The binder covers a mostly helical surface of the target, where a short loop joins two helices and further helical turns lie alongside, with nonpolar and charged side chains intermixed. The target is an aminoglycoside phosphotransferase domain-containing protein from Actinomycetes, and the binder is an antibody Fv with a heavy chain (HC) and a light chain (LC). Every structure and outcome here is computed, by assessing the interface of a predicted complex, and none is measured.

Target sequence: MHTDLHVDQFLISNDHCVRVIDWGWPSAGAAWVDTALLVIRLILAGHTPAEAEAWAHTVPSFSTTSRDHLAALTSYVAGLWTYRAASGQIPHSHRRARIARDYAAHCVTNASRHHIHV

Starting binder: VH: EVQLQQSGAELVKPGASVKLSCKASGYTFTLSPMHWVKQRPGQGLEWIGLISESAKLEYYNEKFKTRATLTVDKSSSTAYMQLSSLTSEDSAVYYCARSLRRDRSTGFHVWGTGTTVTVSS VL: QIVLTQSPALMAASPGEKVTITCSVSSSVSTNYLHWYQQKSETSPKPWIYGTSNLDSGVPIRFSGSGSGTSYSLTISSLEAEDAATYYCQQNESLPYTFGGGTKLEIK

Computed backbone of the complex, before any changes:
Amino acid sequence: MHTDLHVDQFLISNDHCVRVIDWGWPSAGAAWVDTALLVIRLILAGHTPAEAEAWAHTVPSFSTTSRDHLAALTSYVAGLWTYRAASGQIPHSHRRARIARDYAAHCVTNASRHHIHV
Amino acid sequence: EVQLQQSGAELVKPGASVKLSCKASGYTFTLSPMHWVKQRPGQGLEWIGLISESAKLEYYNEKFKTRATLTVDKSSSTAYMQLSSLTSEDSAVYYCARSLRRDRSTGFHVWGTGTTVTVSS
Amino acid sequence: QIVLTQSPALMAASPGEKVTITCSVSSSVSTNYLHWYQQKSETSPKPWIYGTSNLDSGVPIRFSGSGSGTSYSLTISSLEAEDAATYYCQQNESLPYTFGGGTKLEIK
């Protein structure tokens, strides 16, 4: 799969997600990261991105997080879940990987629109 | 399979309140949000709002925000919409609707039977 | 908020004709979040097409949907009498969710 970096080095957990993503990352990113991961879980449960983000914007740390950071995090999660599904590590995980990819694309599009309008 | 059974027709006076119910059955469905939609006679569809117990979230169309209250009773699988300060413009059929979890679909897959509310003096 | 404008509001066509109903959207929406419903008189709306082009269960293959951005359509390749209904488009890309004004399709 990878050349110089193992997938396990990008673990998604409160502690490990903060530690792995902390390369040049702002020190208080843990709260918005947890909120962003819950957005993905809400979408898995049947919410649209708009509904899940409406909830997330009630959390102050999320509402002030840059669109670029959210696009980066969601792209990382989409890549990880796609890899785990393709490699057979997690049975019946293709649906969640696809949902994560769709949400990452949504976030990337939003970040791109903001750059254009800035 | 998921079904949404709504309460019976309501005849109410202007200024009163009404509380409509929507009972979900078919417990193999996801915990997706419940939506409410208004349709005046011979008119189109107007989205009122949503309630999600899993997200602890209610979101209202601004038009209804001050008069509508959405709630859920988890133990009975029943969603409610209370609409206050009724006027003749509130005479309509009210639907509950729910999106079933699908790979890429978020549309309203299941619609309730509808409750007719008539506001007359 | 996003306004959906359907055209025509009312139309009539003969059995066997090709019918196209359009839905113009005031701001671009992703194809995942544009849906169509069929409603017959005195019944609840039925899910018909989801995510622009995916037929819901039980929808005849003579129906199709297409579009992107701000322009979407529902097409019936060969009209049948049972297709007489009102068709609504809907977006759930942005809150508040909105519906088109509807297209009432009648059989000549």

Numbering runs sequentially along each chain, without an antibody numbering scheme. Each variant is built on and compared with the best design so far, called the reference, which is initially the starting binder.

The first variant makes four HC swaps: T to Y at position 30, S to V at 32, S to T at 54 and A to G at 55. It ranks far worse. HC A55 rests against target L42, while the other three original residues make little or no contact. Glycine removes that small nonpolar surface, but the variant has no reliable predicted pose, and no single swap can be blamed.

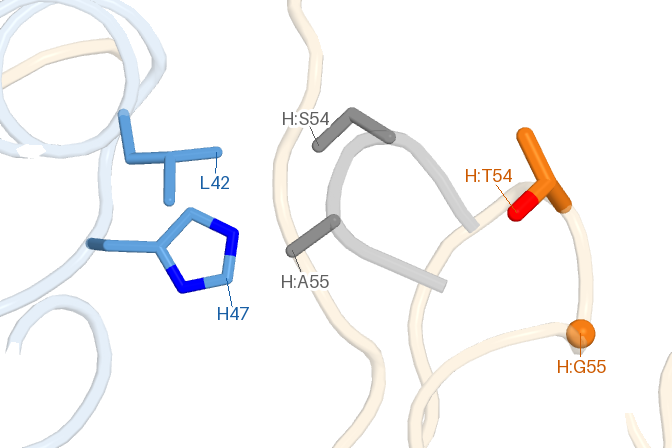
HC S to T at 54 and A to G at 55 are overlaid on the reference pose near target L42 and H47, with old side chains gray, new ones orange and target residues blue. In every panel, a dashed line is a polar contact in that particular model; a bond that most other predictions lack is treated as absent in the text.

The next combines HC H to K at position 35, A to S at 55 and L to W at 57 with LC S to V at 94. The predicted effect is negative. HC K35 forms a salt bridge with target E51, and HC W57 spreads from target W55 onto E51 and A54. HC S55, however, loses the contact with target L42, which may outweigh those gains.

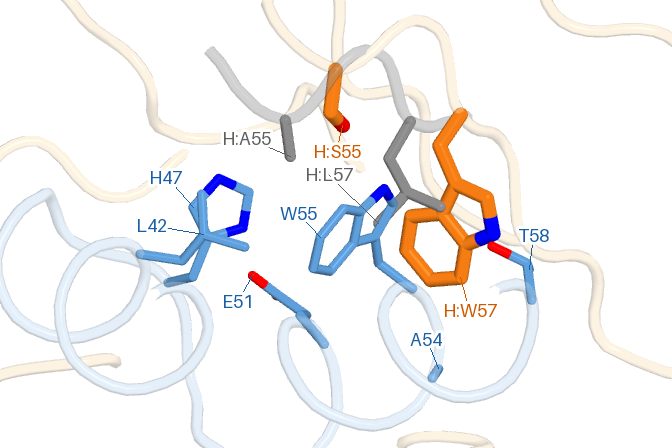
HC L to W at 57 and A to S at 55 are shown with target L42, E51, A54 and W55.

Swapping LC N to H at position 32 is predicted to be very harmful. The asparagine only grazes target D102, and with histidine the complex cannot be placed confidently. So faint a contact does not explain the result.

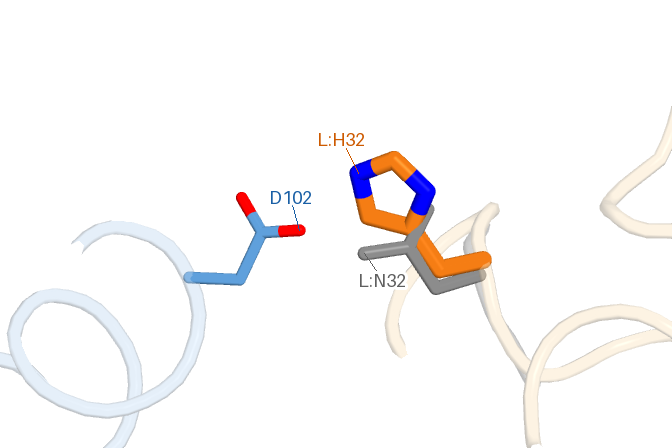
LC N to H at 32 is overlaid on the reference pose beside target D102.

Another variant joins HC A to V at position 55, R to Q at 101 and R to V at 102 with LC L to N at 95. It ranks far worse. No dependable pose emerges. The swaps alter nonpolar contacts with target L42 and A50 and remove arginines near target G46 and R95, so the cause is unresolved.

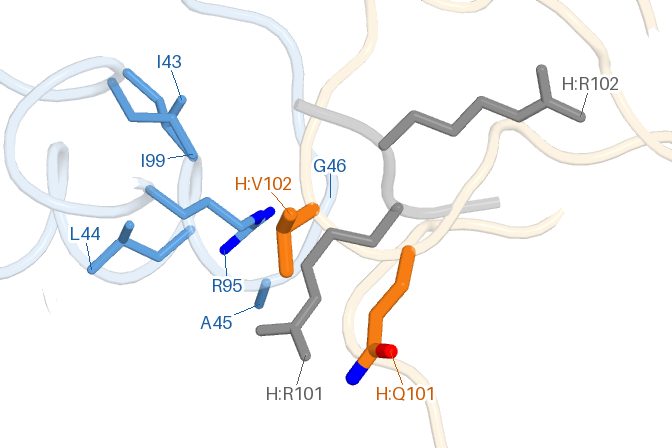
HC R to V at 102 and R to Q at 101 are overlaid on the reference pose near target A45, G46 and R95.

LC Y to R at position 97 is predicted to impair binding severely. In CDR-L3, this tyrosine hydrogen-bonds to target T48 and E51 and leans against E51. Arginine might seem a natural partner for glutamate, yet the pose becomes uncertain, suggesting that charge cannot replace a well-placed ring and hydroxyl.

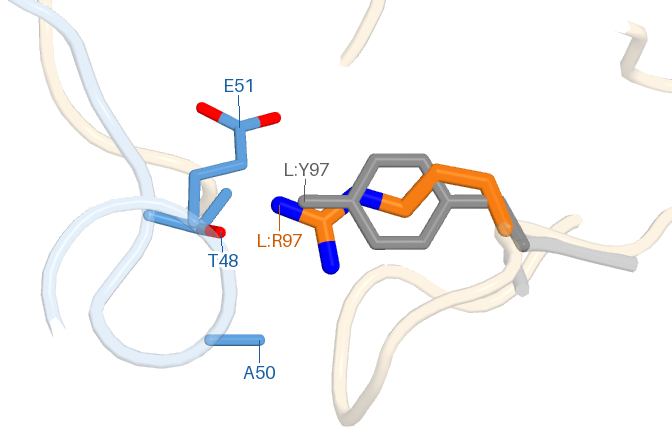
LC Y to R at 97 is overlaid on the reference pose by target T48, A50 and E51.

With HC P to F at position 33, the predicted effect is strongly negative. This CDR-H1 proline lies against target H47. Phenylalanine gives no trustworthy pose, perhaps because it is too bulky or because the loop needs proline's rigidity.

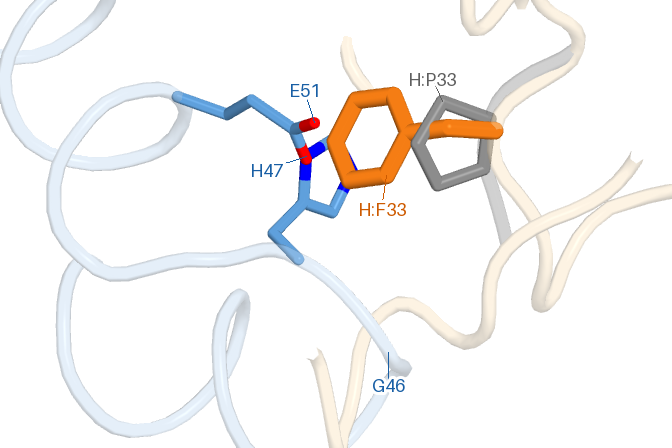
HC P to F at 33 is overlaid on the reference pose near target G46, H47 and E51.

HC S to R at position 99 is predicted to be helpful. The serine in CDR-H3 has no stable contact, whereas arginine reaches the target loop, hydrogen-bonding to the G46 backbone and lying along T48. Its length and hydrogen-bond donors appear to suit that exposed backbone. This variant becomes the reference.

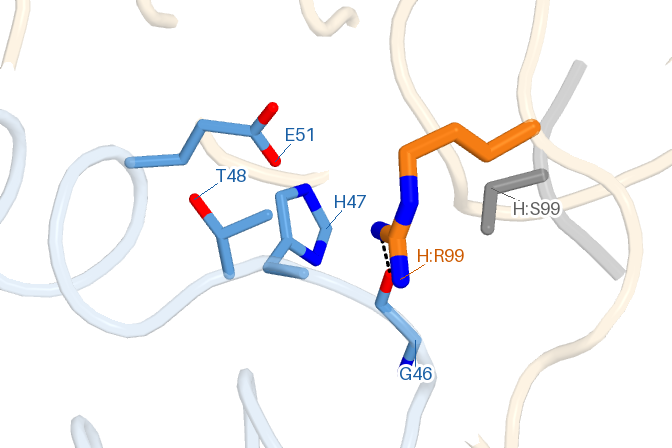
HC S to R at 99 is shown with target G46, H47, T48 and E51.

The swap of LC Y to W at position 97 ranks far worse. Tryptophan is aromatic but larger, and it lacks the hydroxyl that tyrosine offers target T48 and E51. The pose is again unreliable, so aromatic character alone seems insufficient.

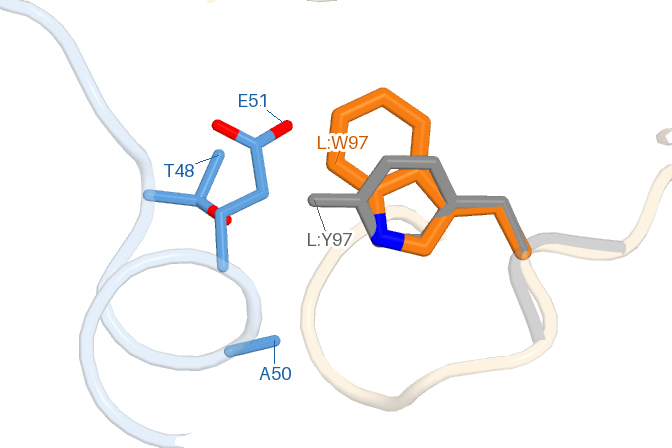
LC Y to W at 97 is overlaid on the reference pose by target T48, A50 and E51.

HC R to Y at position 104 is predicted to improve binding. The arginine pairs with target D102 in the starting binder, close to the like charge of target R98, but holds no lasting contact in the current reference. Tyrosine settles against target I43, and HC D103 gains a salt bridge with target R98. A neutral ring probably fits better in this partly nonpolar, partly positive spot. The swap is carried forward.

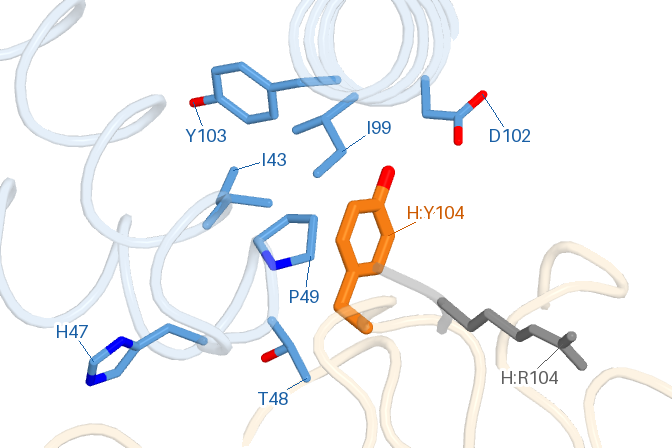
HC R to Y at 104 is shown near target I43, P49, I99 and D102, with the old binder overlaid on the new pose.

For LC L to S at position 95, the prediction is very harmful. Leucine covers target A50, which serine scarcely reaches, and the binder shifts. LC hydrogen bonds to target D102 and R113 appear, but HC contacts with target L42 and H47 vanish. The leucine may therefore help seat the whole Fv.

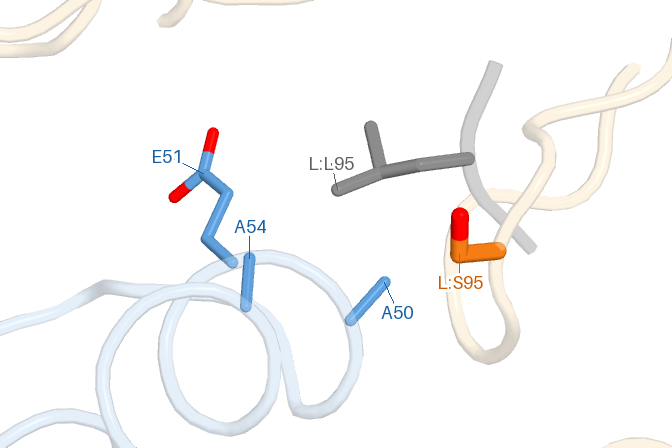
LC L to S at 95 is shown with target A50, E51 and A54.

The next variant combines HC S to L at position 32, A to L at 55 and S to R at 105 with LC V to I at 29. It ranks better. HC L32 reaches target G46 and H47, where serine had no firm contact, and HC L55 extends from target L42 to H47 and W55. HC Y104 gains hydrogen bonds to target R98 and D102, although HC S52 loses its bond to target H47 and HC R99 a salt bridge to target E51. HC R105 sits near the like charge of target R98, and LC I29 makes no stable contact. The added nonpolar coverage plausibly drives the gain, but no swap is isolated. All four enter the reference.

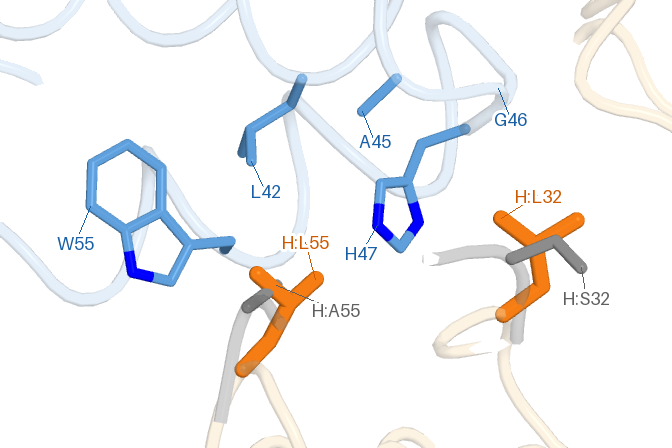
HC A to L at 55 and S to L at 32 are shown with target L42, G46, H47 and W55.

LC L to I at position 95 is predicted to be harmless, ranking about level. Isoleucine keeps the contact with target A50, which fits a need for nonpolar bulk here. Nearby, HC R99 regains its salt bridge to target E51 as LC Y97 loses its hydrogen bond to that residue. The reference keeps leucine.

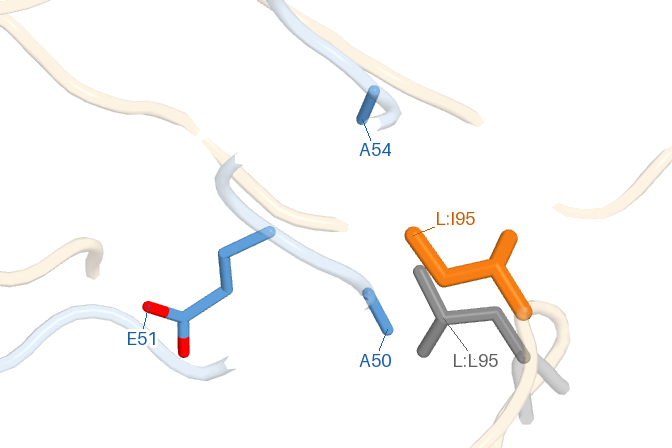
LC L to I at 95 is shown with target A50, E51 and A54.

Together, HC L to S at position 57 and R to S at 102, with LC S to M at 27 and N to F at 92, are predicted to impair binding. HC S57 gives up target A54 and W55. HC S102 keeps a backbone hydrogen bond to target R95 but leaves target A45. These losses may exceed what LC F92 gains against target T48.

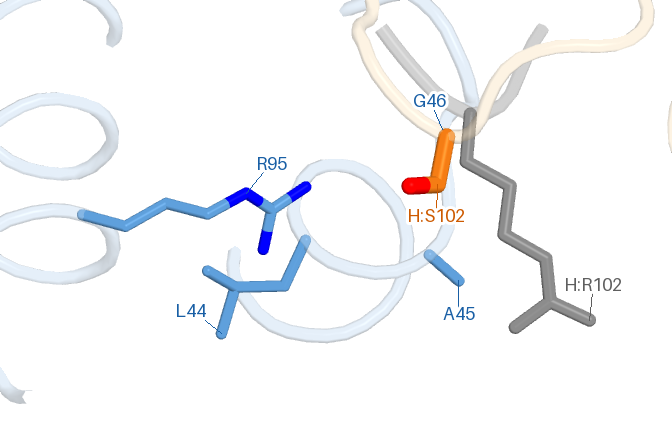
HC R to S at 102 is shown with target L44, A45, G46 and R95.

A further variant carries HC L to Y at position 50, R to H at 99 and D to L at 103, plus LC S to M at 28. Its predicted effect is negative. HC Y50 and H99 both engage target E51, and HC L103 meets target I99. However, the bond from HC 99 to the target G46 backbone disappears, as do HC R102's contacts with target A45 and R95 and HC Y104's with target I43. New contacts apparently do not make up for a disturbed CDR-H3.

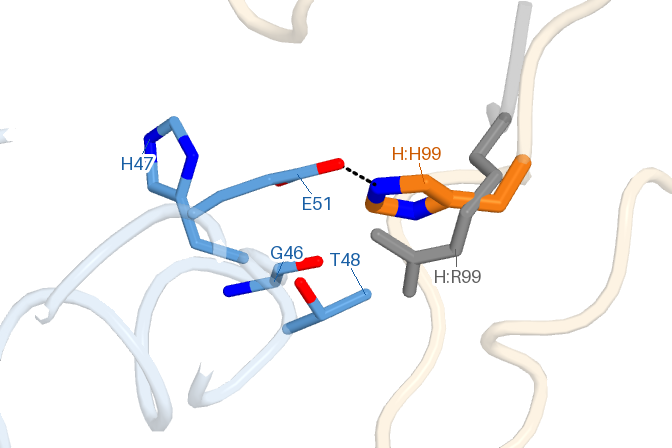
HC R to H at 99 is shown with target G46, H47, T48 and E51.

HC L to I at position 55, combined with LC N to F at 32, Y to K at 33 and L to T at 95, ranks worse. HC I55 retains target H47 and W55 but misses L42. LC F32 trades a hydrogen bond to target D102 for simple contact, and LC T95 hardly reaches target A50. LC K33 stays against target P49 and adds a hydrogen bond to target H106. Any of the losses could contribute.

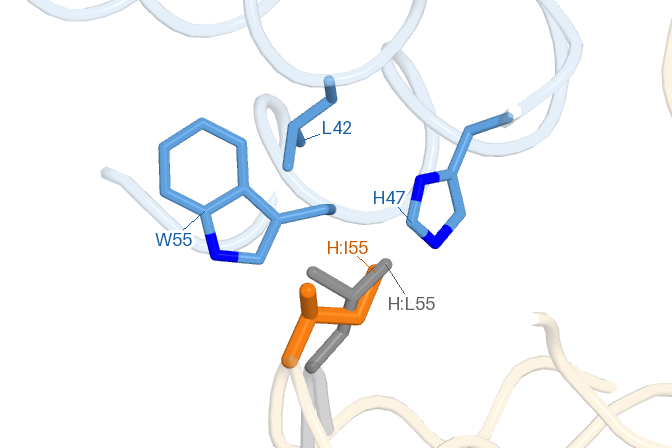
HC L to I at 55 is shown with target L42, H47 and W55.

Swapping HC L to M at position 55 and L to Q at 57, along with LC E to Q at 93 and Y to L at 97, is predicted to be very harmful. HC M55 loses target H47, and HC Q57 loses target A54. LC Q93 adds hydrogen bonds to the target A50 backbone and to H106, but LC L97 cannot keep tyrosine's bonds to target T48 and E51. Given the single swaps at LC 97, that loss is the leading suspect.

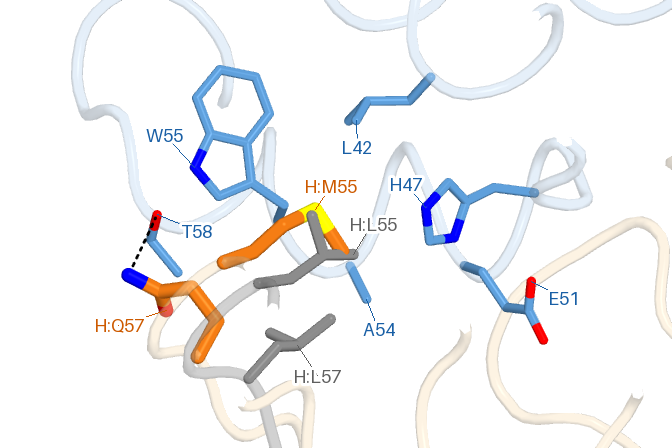
HC L to M at 55 and L to Q at 57 are shown with target L42, H47, A54 and W55.

LC E to S at position 93 is predicted to be harmless, with little change in rank. Glutamate only skims target A50, H106 and R113, and serine still skims the first two, so little seems to depend on this side chain. The reference stands.

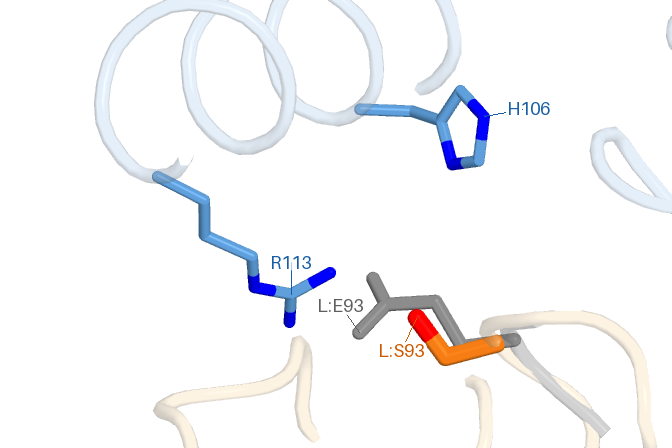
LC E to S at 93 is shown with target H106 and R113.

The best design overall carries HC L32, L55, R99, Y104 and R105 and LC I29. It ranks far better than the start, and its interface is predicted with confidence.

Final binder: VH: EVQLQQSGAELVKPGASVKLSCKASGYTFTLLPMHWVKQRPGQGLEWIGLISESLKLEYYNEKFKTRATLTVDKSSSTAYMQLSSLTSEDSAVYYCARRLRRDYRTGFHVWGTGTTVTVSS VL: QIVLTQSPALMAASPGEKVTITCSVSSSISTNYLHWYQQKSETSPKPWIYGTSNLDSGVPIRFSGSGSGTSYSLTISSLEAEDAATYYCQQNESLPYTFGGGTKLEIK

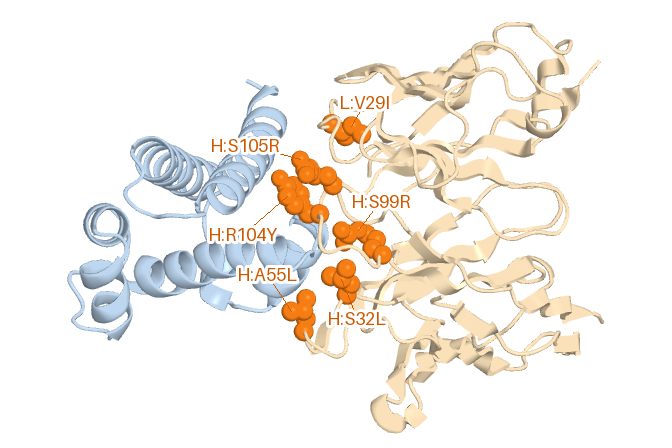
The whole final complex is shown with the target pale blue, the binder pale orange and the side chains that differ from the start as orange spheres.

For this target, the predictions favor a binder that grips the loop from G46 to T48 and its flanking helices. They favor tyrosine at LC 97 for target T48 and E51, a long hydrogen-bond donor such as arginine at HC 99 for the target G46 backbone, and compact proline at HC 33 against target H47. Tyrosine at HC 104 suits the mixed patch of target I43, P49, R98, I99 and D102, and leucine or isoleucine at LC 95 covers target A50. Leucines at HC 32, 55 and 57 appear well suited to target L42, H47, A54 and W55, though that evidence comes from combined swaps.

The predictions disfavor replacing LC Y97, enlarging HC P33, placing a small polar residue at LC 95, or putting an aromatic ring in place of LC N32, which bonds to target D102 in the final model. They also give little reason to add salt bridges or peripheral hydrogen bonds at the expense of this central fit.